# Fitting a minibinder to the edge of a cystatin sheet

The exposed edge of a β-sheet poses a mixed chemical problem. Its backbone offers hydrogen bonds in a fixed geometry, while the side chains around it, here lysines alongside aromatic and aliphatic groups, each favor a different partner. Our target is a cytoplasmic cystatin from Acari (mites and ticks), and our binder has 70 residues.

Target sequence: MFASQVRPEVESRAGKTFAEFTPLKYKTQLVNGVNYFIKVRVGADQHIHIRAHKAFSGEVTFSAHQEDKSLEDEIVHFQ

Starting binder: SLSLDELAEMRFDIMQEVRGLSVPVAMAKFRRFAEEKRAAAGGKYSFDYGETEDKNGEPVFWMEIELLPQ

A model of the two together, with the target as the first chain:
Amino acid sequence: MFASQVRPEVESRAGKTFAEFTPLKYKTQLVNGVNYFIKVRVGADQHIHIRAHKAFSGEVTFSAHQEDKSLEDEIVHFQ
Amino acid sequence: SLSLDELAEMRFDIMQEVRGLSVPVAMAKFRRFAEEKRAAAGGKYSFDYGETEDKNGEPVFWMEIELLPQ
């Protein structure tokens, strides 16, 4: 499962262990592989957005995340 | 039932399939994918898709899948 593949690195970079890690929305782009921007529920009314890339070889790379997102926050392109 | 994570894996396949195709052909494939997976998932997800351009004017295909309120 894609979200579970990146969860350890996300938690490492965030410096915390999330109580929940439930993907709610994927936004993808075809860019020499696929860029994934993912809205993930990590607790009650607690969300993050994750950017990752899956190469055509199948390799998954975590790029960045944004914390303190609401369910209603739009996923925007971020670095 | 299909999870959002499983749909993301299937979406990776369709994104590979449309690589190098014209905009109309890619949009037709995305439309079929959305119709099939929406039906297969019992309508619990919304699908949206389209194209934009990169810095060189080349098409960039995109797709969004979201779990609808239960």

Every structure and outcome here is computed rather than measured, with each edit judged by how a model rates the predicted interface.

At the start, the binder's second strand pairs with the backbone of target L24, Y26, T28 and L30. Its first helix lies across the neighboring surface, from the target's N-terminus to target F56. Each round edits the parent sequence, meaning the best binder so far.

## Round 1: D5K/M15H/R19L

Does D5K/M15H/R19L make this binder stickier to the target?

Prediction: No, less sticky.

In the parent sequence, D5 hydrogen-bonds to target A3 and Y26, M15 rests against target Q29, L30 and V34, and R19 meets target F56. The variant cannot be placed reliably. Charge reversal at position 5 and a polar ring at 15 are both plausible causes.

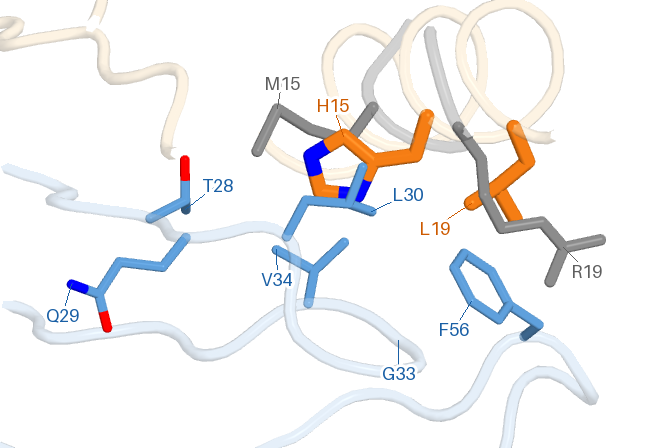
M15H and R19L laid onto the parent's pose near target L30, V34 and F56, with old side chains gray, new ones orange and target residues blue. These views use one predicted model apiece and draw its polar contacts as dashes; the description keeps to bonds found in a majority of the models.

## Round 2: V18R/V60L/E66D

Does V18R/V60L/E66D retain, exceed or fall short of the parent sequence's binding?

Prediction: It falls short.

Both binder valines only graze the target around L30, while binder E66 forms a salt bridge with target K25. No dependable pose emerges afterward. Aspartate may lack the reach, or arginine may sit poorly beside a hydrophobic patch.

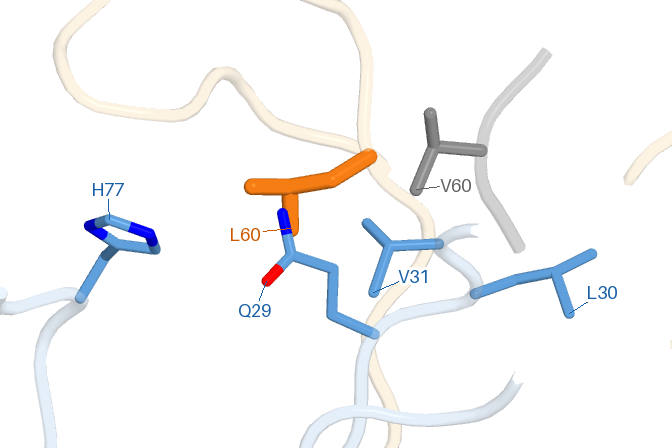
V60L beside target Q29, L30 and V31.

## Round 3: E9G/F12Y/I65L

What does E9G/F12Y/I65L mean for binding?

Prediction: Reduced binding.

Binder E9 pairs with target K54, F12 nestles among target V34, K54, A55 and F56, and I65 makes a backbone bond to target Y26. The new contacts are uncertain, but glycine removes a charge and can loosen a helix, while tyrosine brings a hydroxyl to a largely nonpolar contact.

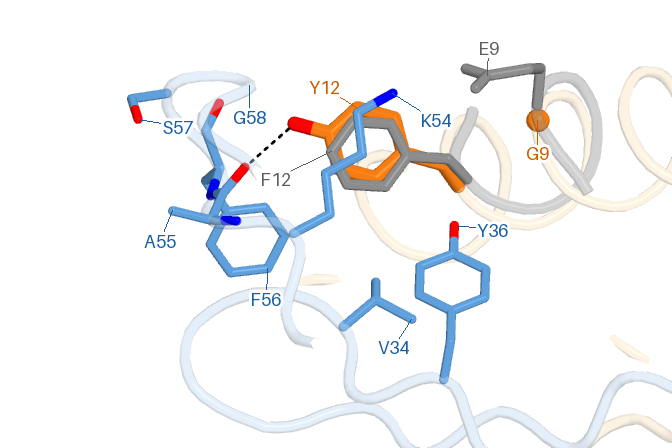
F12Y and E9G near target V34, K54 and F56.

## Round 4: D5Y/F12V

Does D5Y/F12V favor binding or disfavor it?

Prediction: It disfavors it.

The binder trades its small hydrogen-bonding acid near the target's N-terminus for a bulky ring, and its ring beside target F56 for a short branch. With no trustworthy pose, crowding at one site and a gap at the other remain guesses.

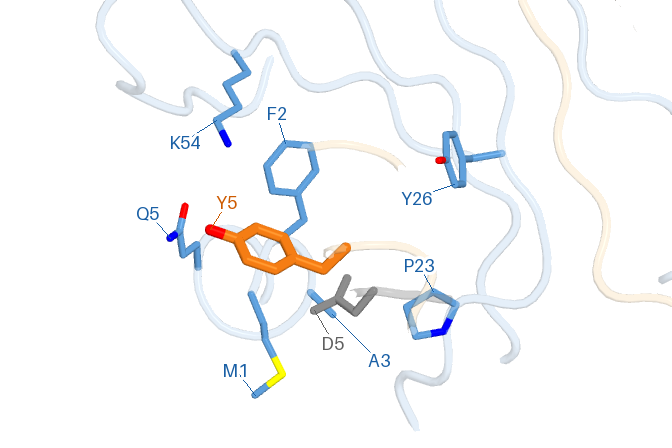
D5Y near target M1, F2, A3 and Y26.

## Round 5: D5A/M63Y/E64K

Does D5A/M63Y/E64K leave affinity intact?

Prediction: No, affinity drops.

Alanine cannot make binder D5's side-chain hydrogen bonds, and E64K puts a positive charge where an acid pairs with target K25 and K27. Binder M63 holds target T28 through its backbone, so that edit is harder to read. The variant's placement is unresolved.

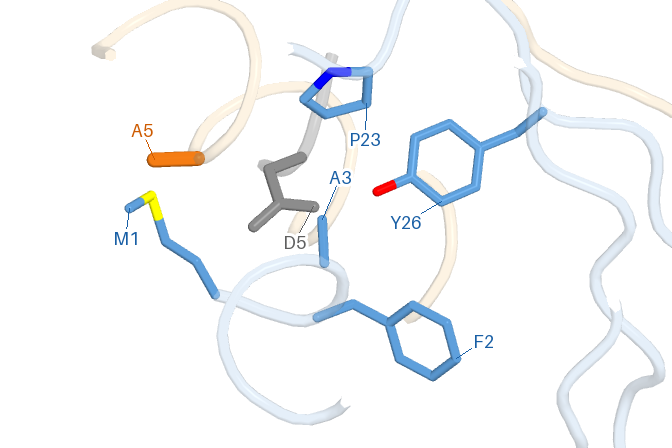
D5A laid onto the parent's pose near target M1, A3 and Y26.

## Round 6: L4F/F12I

Does L4F/F12I bind less or more avidly than the parent sequence?

Prediction: Less avidly.

Binder L4 fits against target P23 through Y26, where phenylalanine may be too large. Isoleucine keeps position 12 hydrophobic but lacks the flat face that meets target F56. No reliable structure tells these explanations apart.

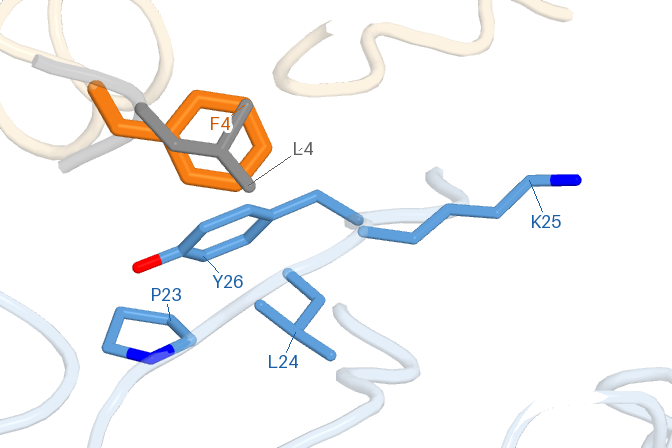
L4F beside target P23, L24, K25 and Y26.

## Round 7: F12W/E66D

Does F12W/E66D make the binder stickier?

Prediction: No, it is less sticky.

Both edits conserve chemistry while changing size. Tryptophan may overfill the space between target V34 and F56, and aspartate may reach target K25 less easily, though the model settles on no clear arrangement.

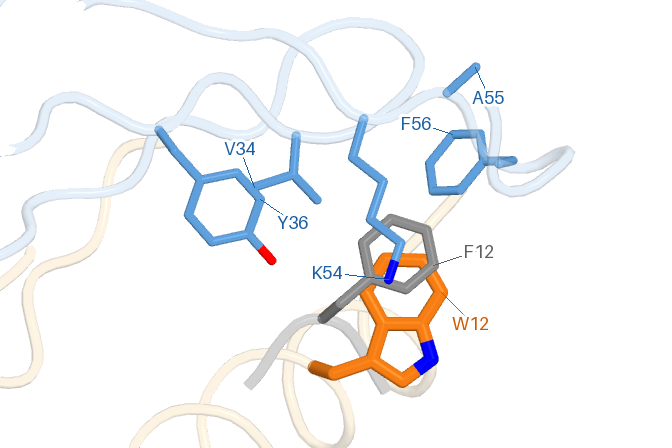
F12W among target V34, Y36, K54 and F56.

## Round 8: E9D/E64D

Does E9D/E64D match, exceed or fall short of the parent sequence's binding?

Prediction: It exceeds it, and both edits are carried forward.

Each acid shortens by one methylene group. Binder position 9 loses its salt bridge to target K54, leaving no steady contact, and position 64 keeps target K27 but lets go of K25. These losses do not explain the gain, and neither edit can take the credit alone.

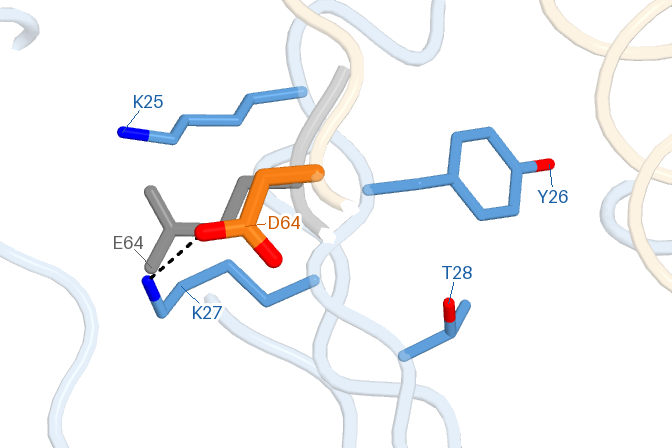
E64D near target K25 and K27.

## Round 9: E6A/I65K

What is the binding consequence of E6A/I65K?

Prediction: Greatly reduced binding.

Binder E6 has no steady target contact, and I65 pairs with target Y26 through its backbone. Both edits make the binder more positive, which may suit this lysine-bearing site poorly, but there is no credible pose to check.

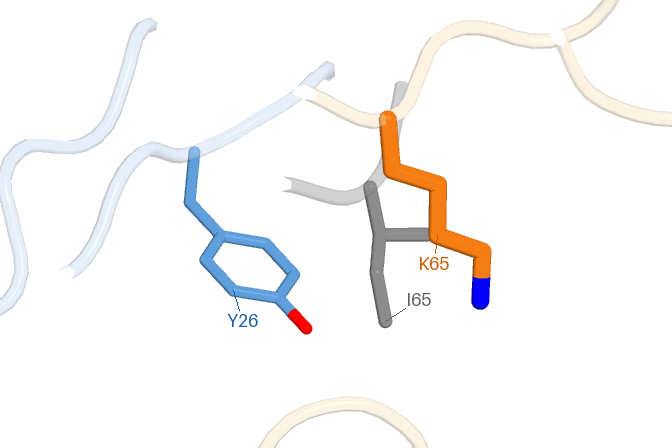
I65K beside target Y26.

## Round 10: M63E/D64Y

Is binding favored or disfavored by M63E/D64Y?

Prediction: Strongly disfavored.

Tyrosine cannot replace binder D64's salt bridge to target K27, and glutamate adds a charge where the binder's strand pairs with target T28. Either could unsettle the strand, and the variant finds no convincing position.

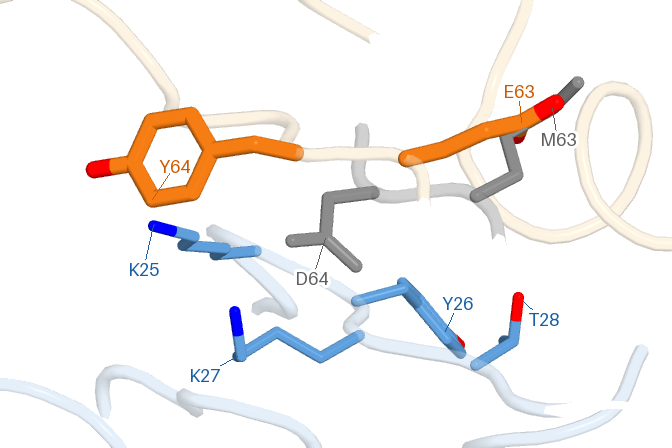
D64Y and M63E laid onto the parent's pose near target K27 and T28.

## Round 11: F12I/Q16I

Does affinity survive F12I/Q16I intact?

Prediction: No, it drops sharply.

Binder F12 and Q16 both lean on target F56, and their replacements cannot be located with confidence. Isoleucine branches close to the backbone, so it may fit both the helix and this surface less well.

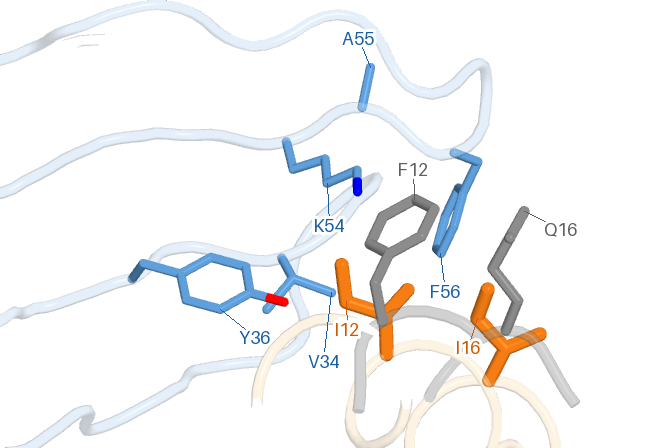
F12I and Q16I near target V34, K54 and F56.

## Round 12: A8G/F12L

Does A8G/F12L hold the target less or more avidly?

Prediction: Far less avidly.

Glycine removes the methyl group that binder A8 sets against target Y26. Leucine suits a helix but may not fill the ring's place beside target V34 and F56. The resulting geometry is uncertain, and either edit could be responsible.

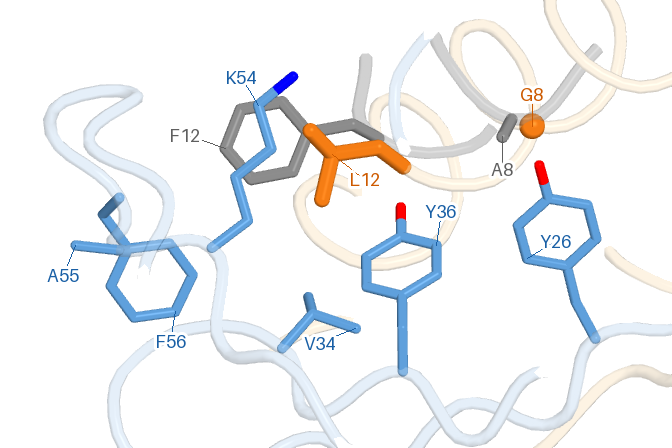
F12L and A8G near target Y26, V34 and F56.

## Round 13: I65V/E66G

Is the binder stickier with I65V/E66G?

Prediction: No, much less sticky.

Valine could in principle keep the backbone bond to target Y26. Glycine, however, removes the acid facing target K25 and makes the binder's strand more flexible. That is a reasonable suspect, although no firm pose confirms it.

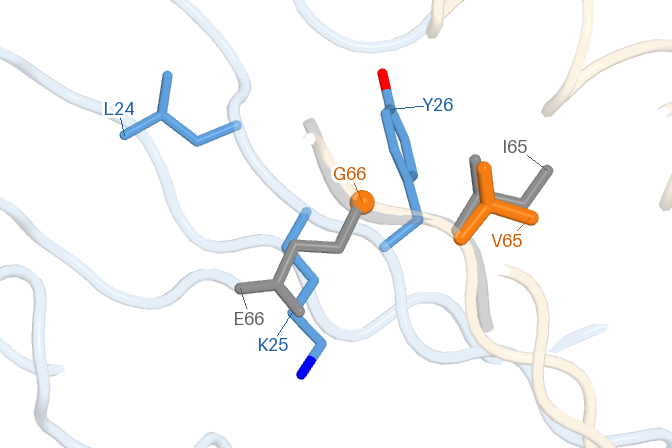
E66G and I65V beside target L24, K25 and Y26.

## Round 14: Q16R

Does Q16R retain, exceed or fall short of the parent sequence's binding?

Prediction: It roughly retains it, and the parent sequence stays unchanged.

Arginine lies against target F56 as glutamine does, suggesting that either long, flexible side chain serves here. Binder L67 also gains packing against target L24, without evident benefit.

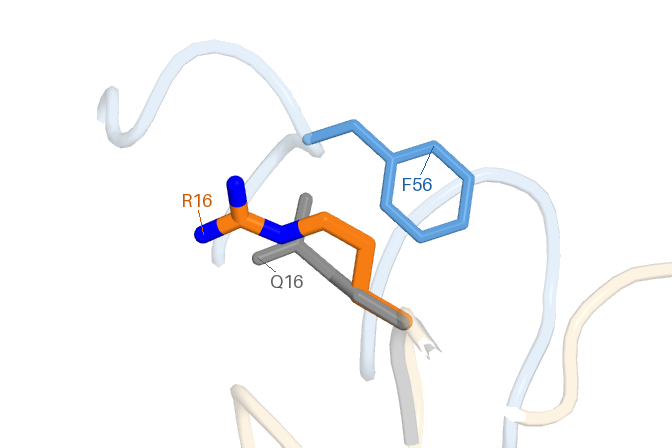
Q16R beside target F56.

## Round 15: R19E/E66K

How does R19E/E66K affect binding?

Prediction: Binding is greatly reduced.

These opposite reversals preserve net charge, but binder position 66 now presents a lysine where it had a salt bridge to target K25. Glutamate may also cover target F56 less well than binder R19. Both ideas are inferences, since the variant has no reliable placement.

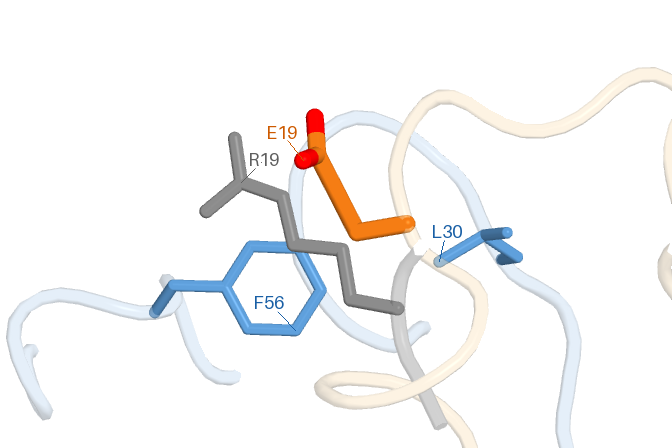
R19E near target L30 and F56.

## Round 16: D5G

Does D5G favor binding or disfavor it?

Prediction: It strongly disfavors it.

In the current parent sequence, D5 touches target M1 and hydrogen-bonds to target Y26. This edit alone is enough to leave the complex ill-defined. The cause could be those lost contacts, glycine's tendency to fray a helix, or both.

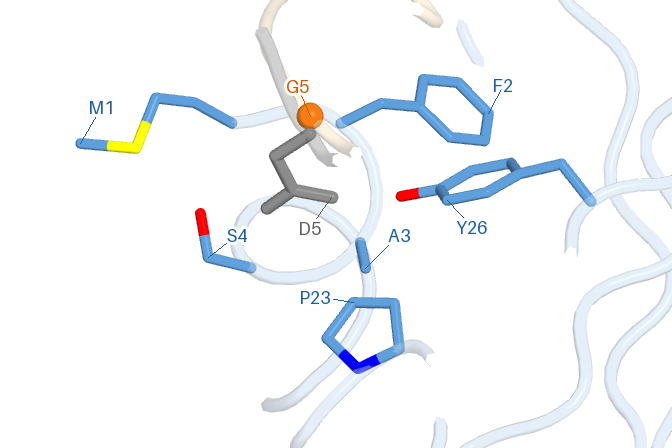
D5G near target M1, F2, A3 and Y26.

## Round 17: R11M/I65T/E66Y

Does R11M/I65T/E66Y leave affinity where it is?

Prediction: No, affinity rises greatly, and this variant becomes the parent sequence.

Binder M11 keeps arginine's packing against target T28 but gives up its contacts with target Y26. Binder T65 preserves the backbone bond to Y26, while Y66 rests on target K25 without a salt bridge.

Contacts along the helix shift too: binder L4 and A8 stop packing against target Y26, and L4 picks up target F2, A3 and F21. Removing a large, charged side chain may let the helix settle more comfortably, but this round cannot separate the edits.

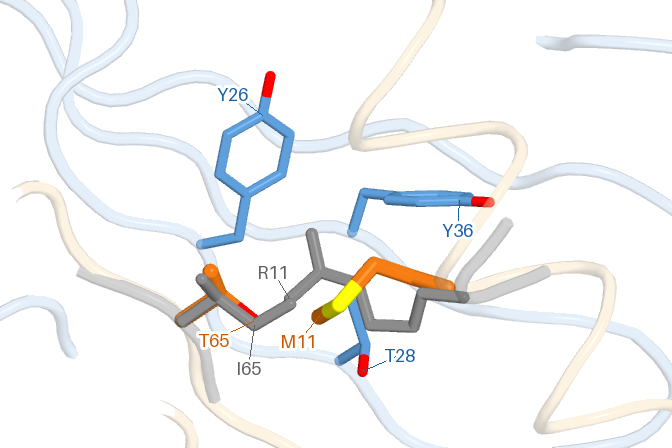
R11M and I65T near target Y26, T28 and Y36.

## Round 18: Y66E

Does Y66E bind less or more avidly than the parent sequence?

Prediction: Far more avidly, and the edit is kept.

Restoring glutamate keeps the packing against target K25 and recovers the salt bridge, while binder L7 gains contact with target P23. Charge pairing is the likely explanation. The reversal also implies that the previous gain comes from R11M, I65T or their combination, in spite of E66Y.

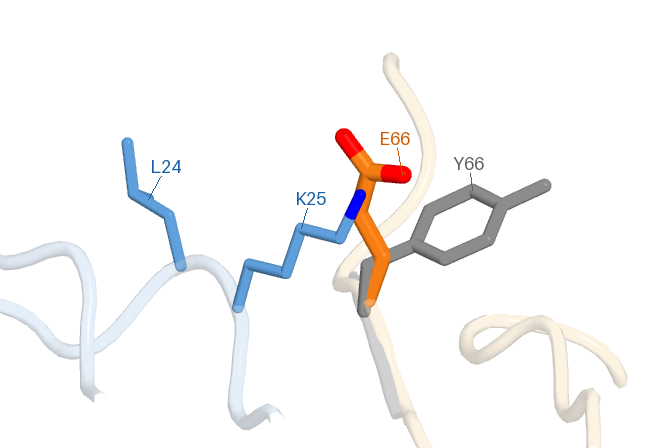
Y66E beside target L24 and K25.

## The best design

The round 18 design is the best overall, with a confidently modelled interface and far better predicted binding than the start. Its net edits are E9D/R11M/E64D/I65T.

Final binder: SLSLDELADMMFDIMQEVRGLSVPVAMAKFRRFAEEKRAAAGGKYSFDYGETEDKNGEPVFWMDTELLPQ

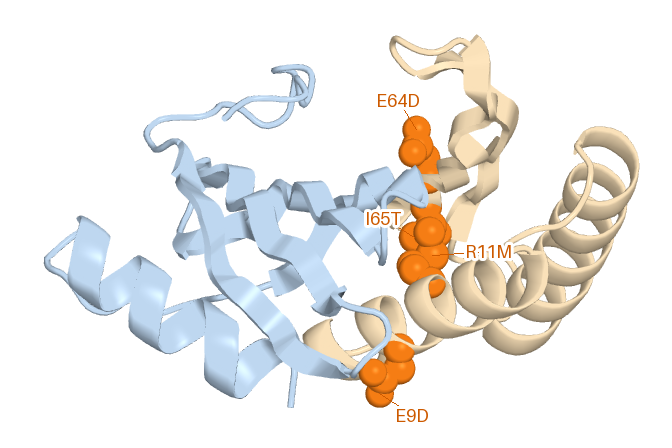
The final complex, with the target pale blue, the binder pale orange and side chains that differ from the start as orange spheres.

## What this target wants

The predictions favor a strand that extends the target's sheet, with binder F61, M63, T65 and L67 bonded to the backbone of target L30, T28, Y26 and L24. Acids along that strand complement the target's lysines: binder D64 meets K27 and E66 meets K25. The evidence is most direct at position 66, where glutamate far outperforms tyrosine. On the helix, binder D9 also reaches target K54 in the final model.

The favored helix has aspartate at position 5, hydrogen-bonding to the target's N-terminal backbone, and a hydrophobic face made of L4, L7, A8, M11, F12 and M15. Phenylalanine appears well suited to the patch around target V34 and F56. Every variant replacing it fares worse, although each carries other edits too. Methionine at 11 and threonine at 65 are supported as a pair, while position 16 accepts glutamine or arginine.

The predictions argue against glycine at interface positions, lysine at binder positions 64 to 66, and reshaping F12, with the caution that most of this evidence comes from combined edits. They favor keeping the backbone pairing, the fitted hydrophobic face and the acids opposite the target's lysines.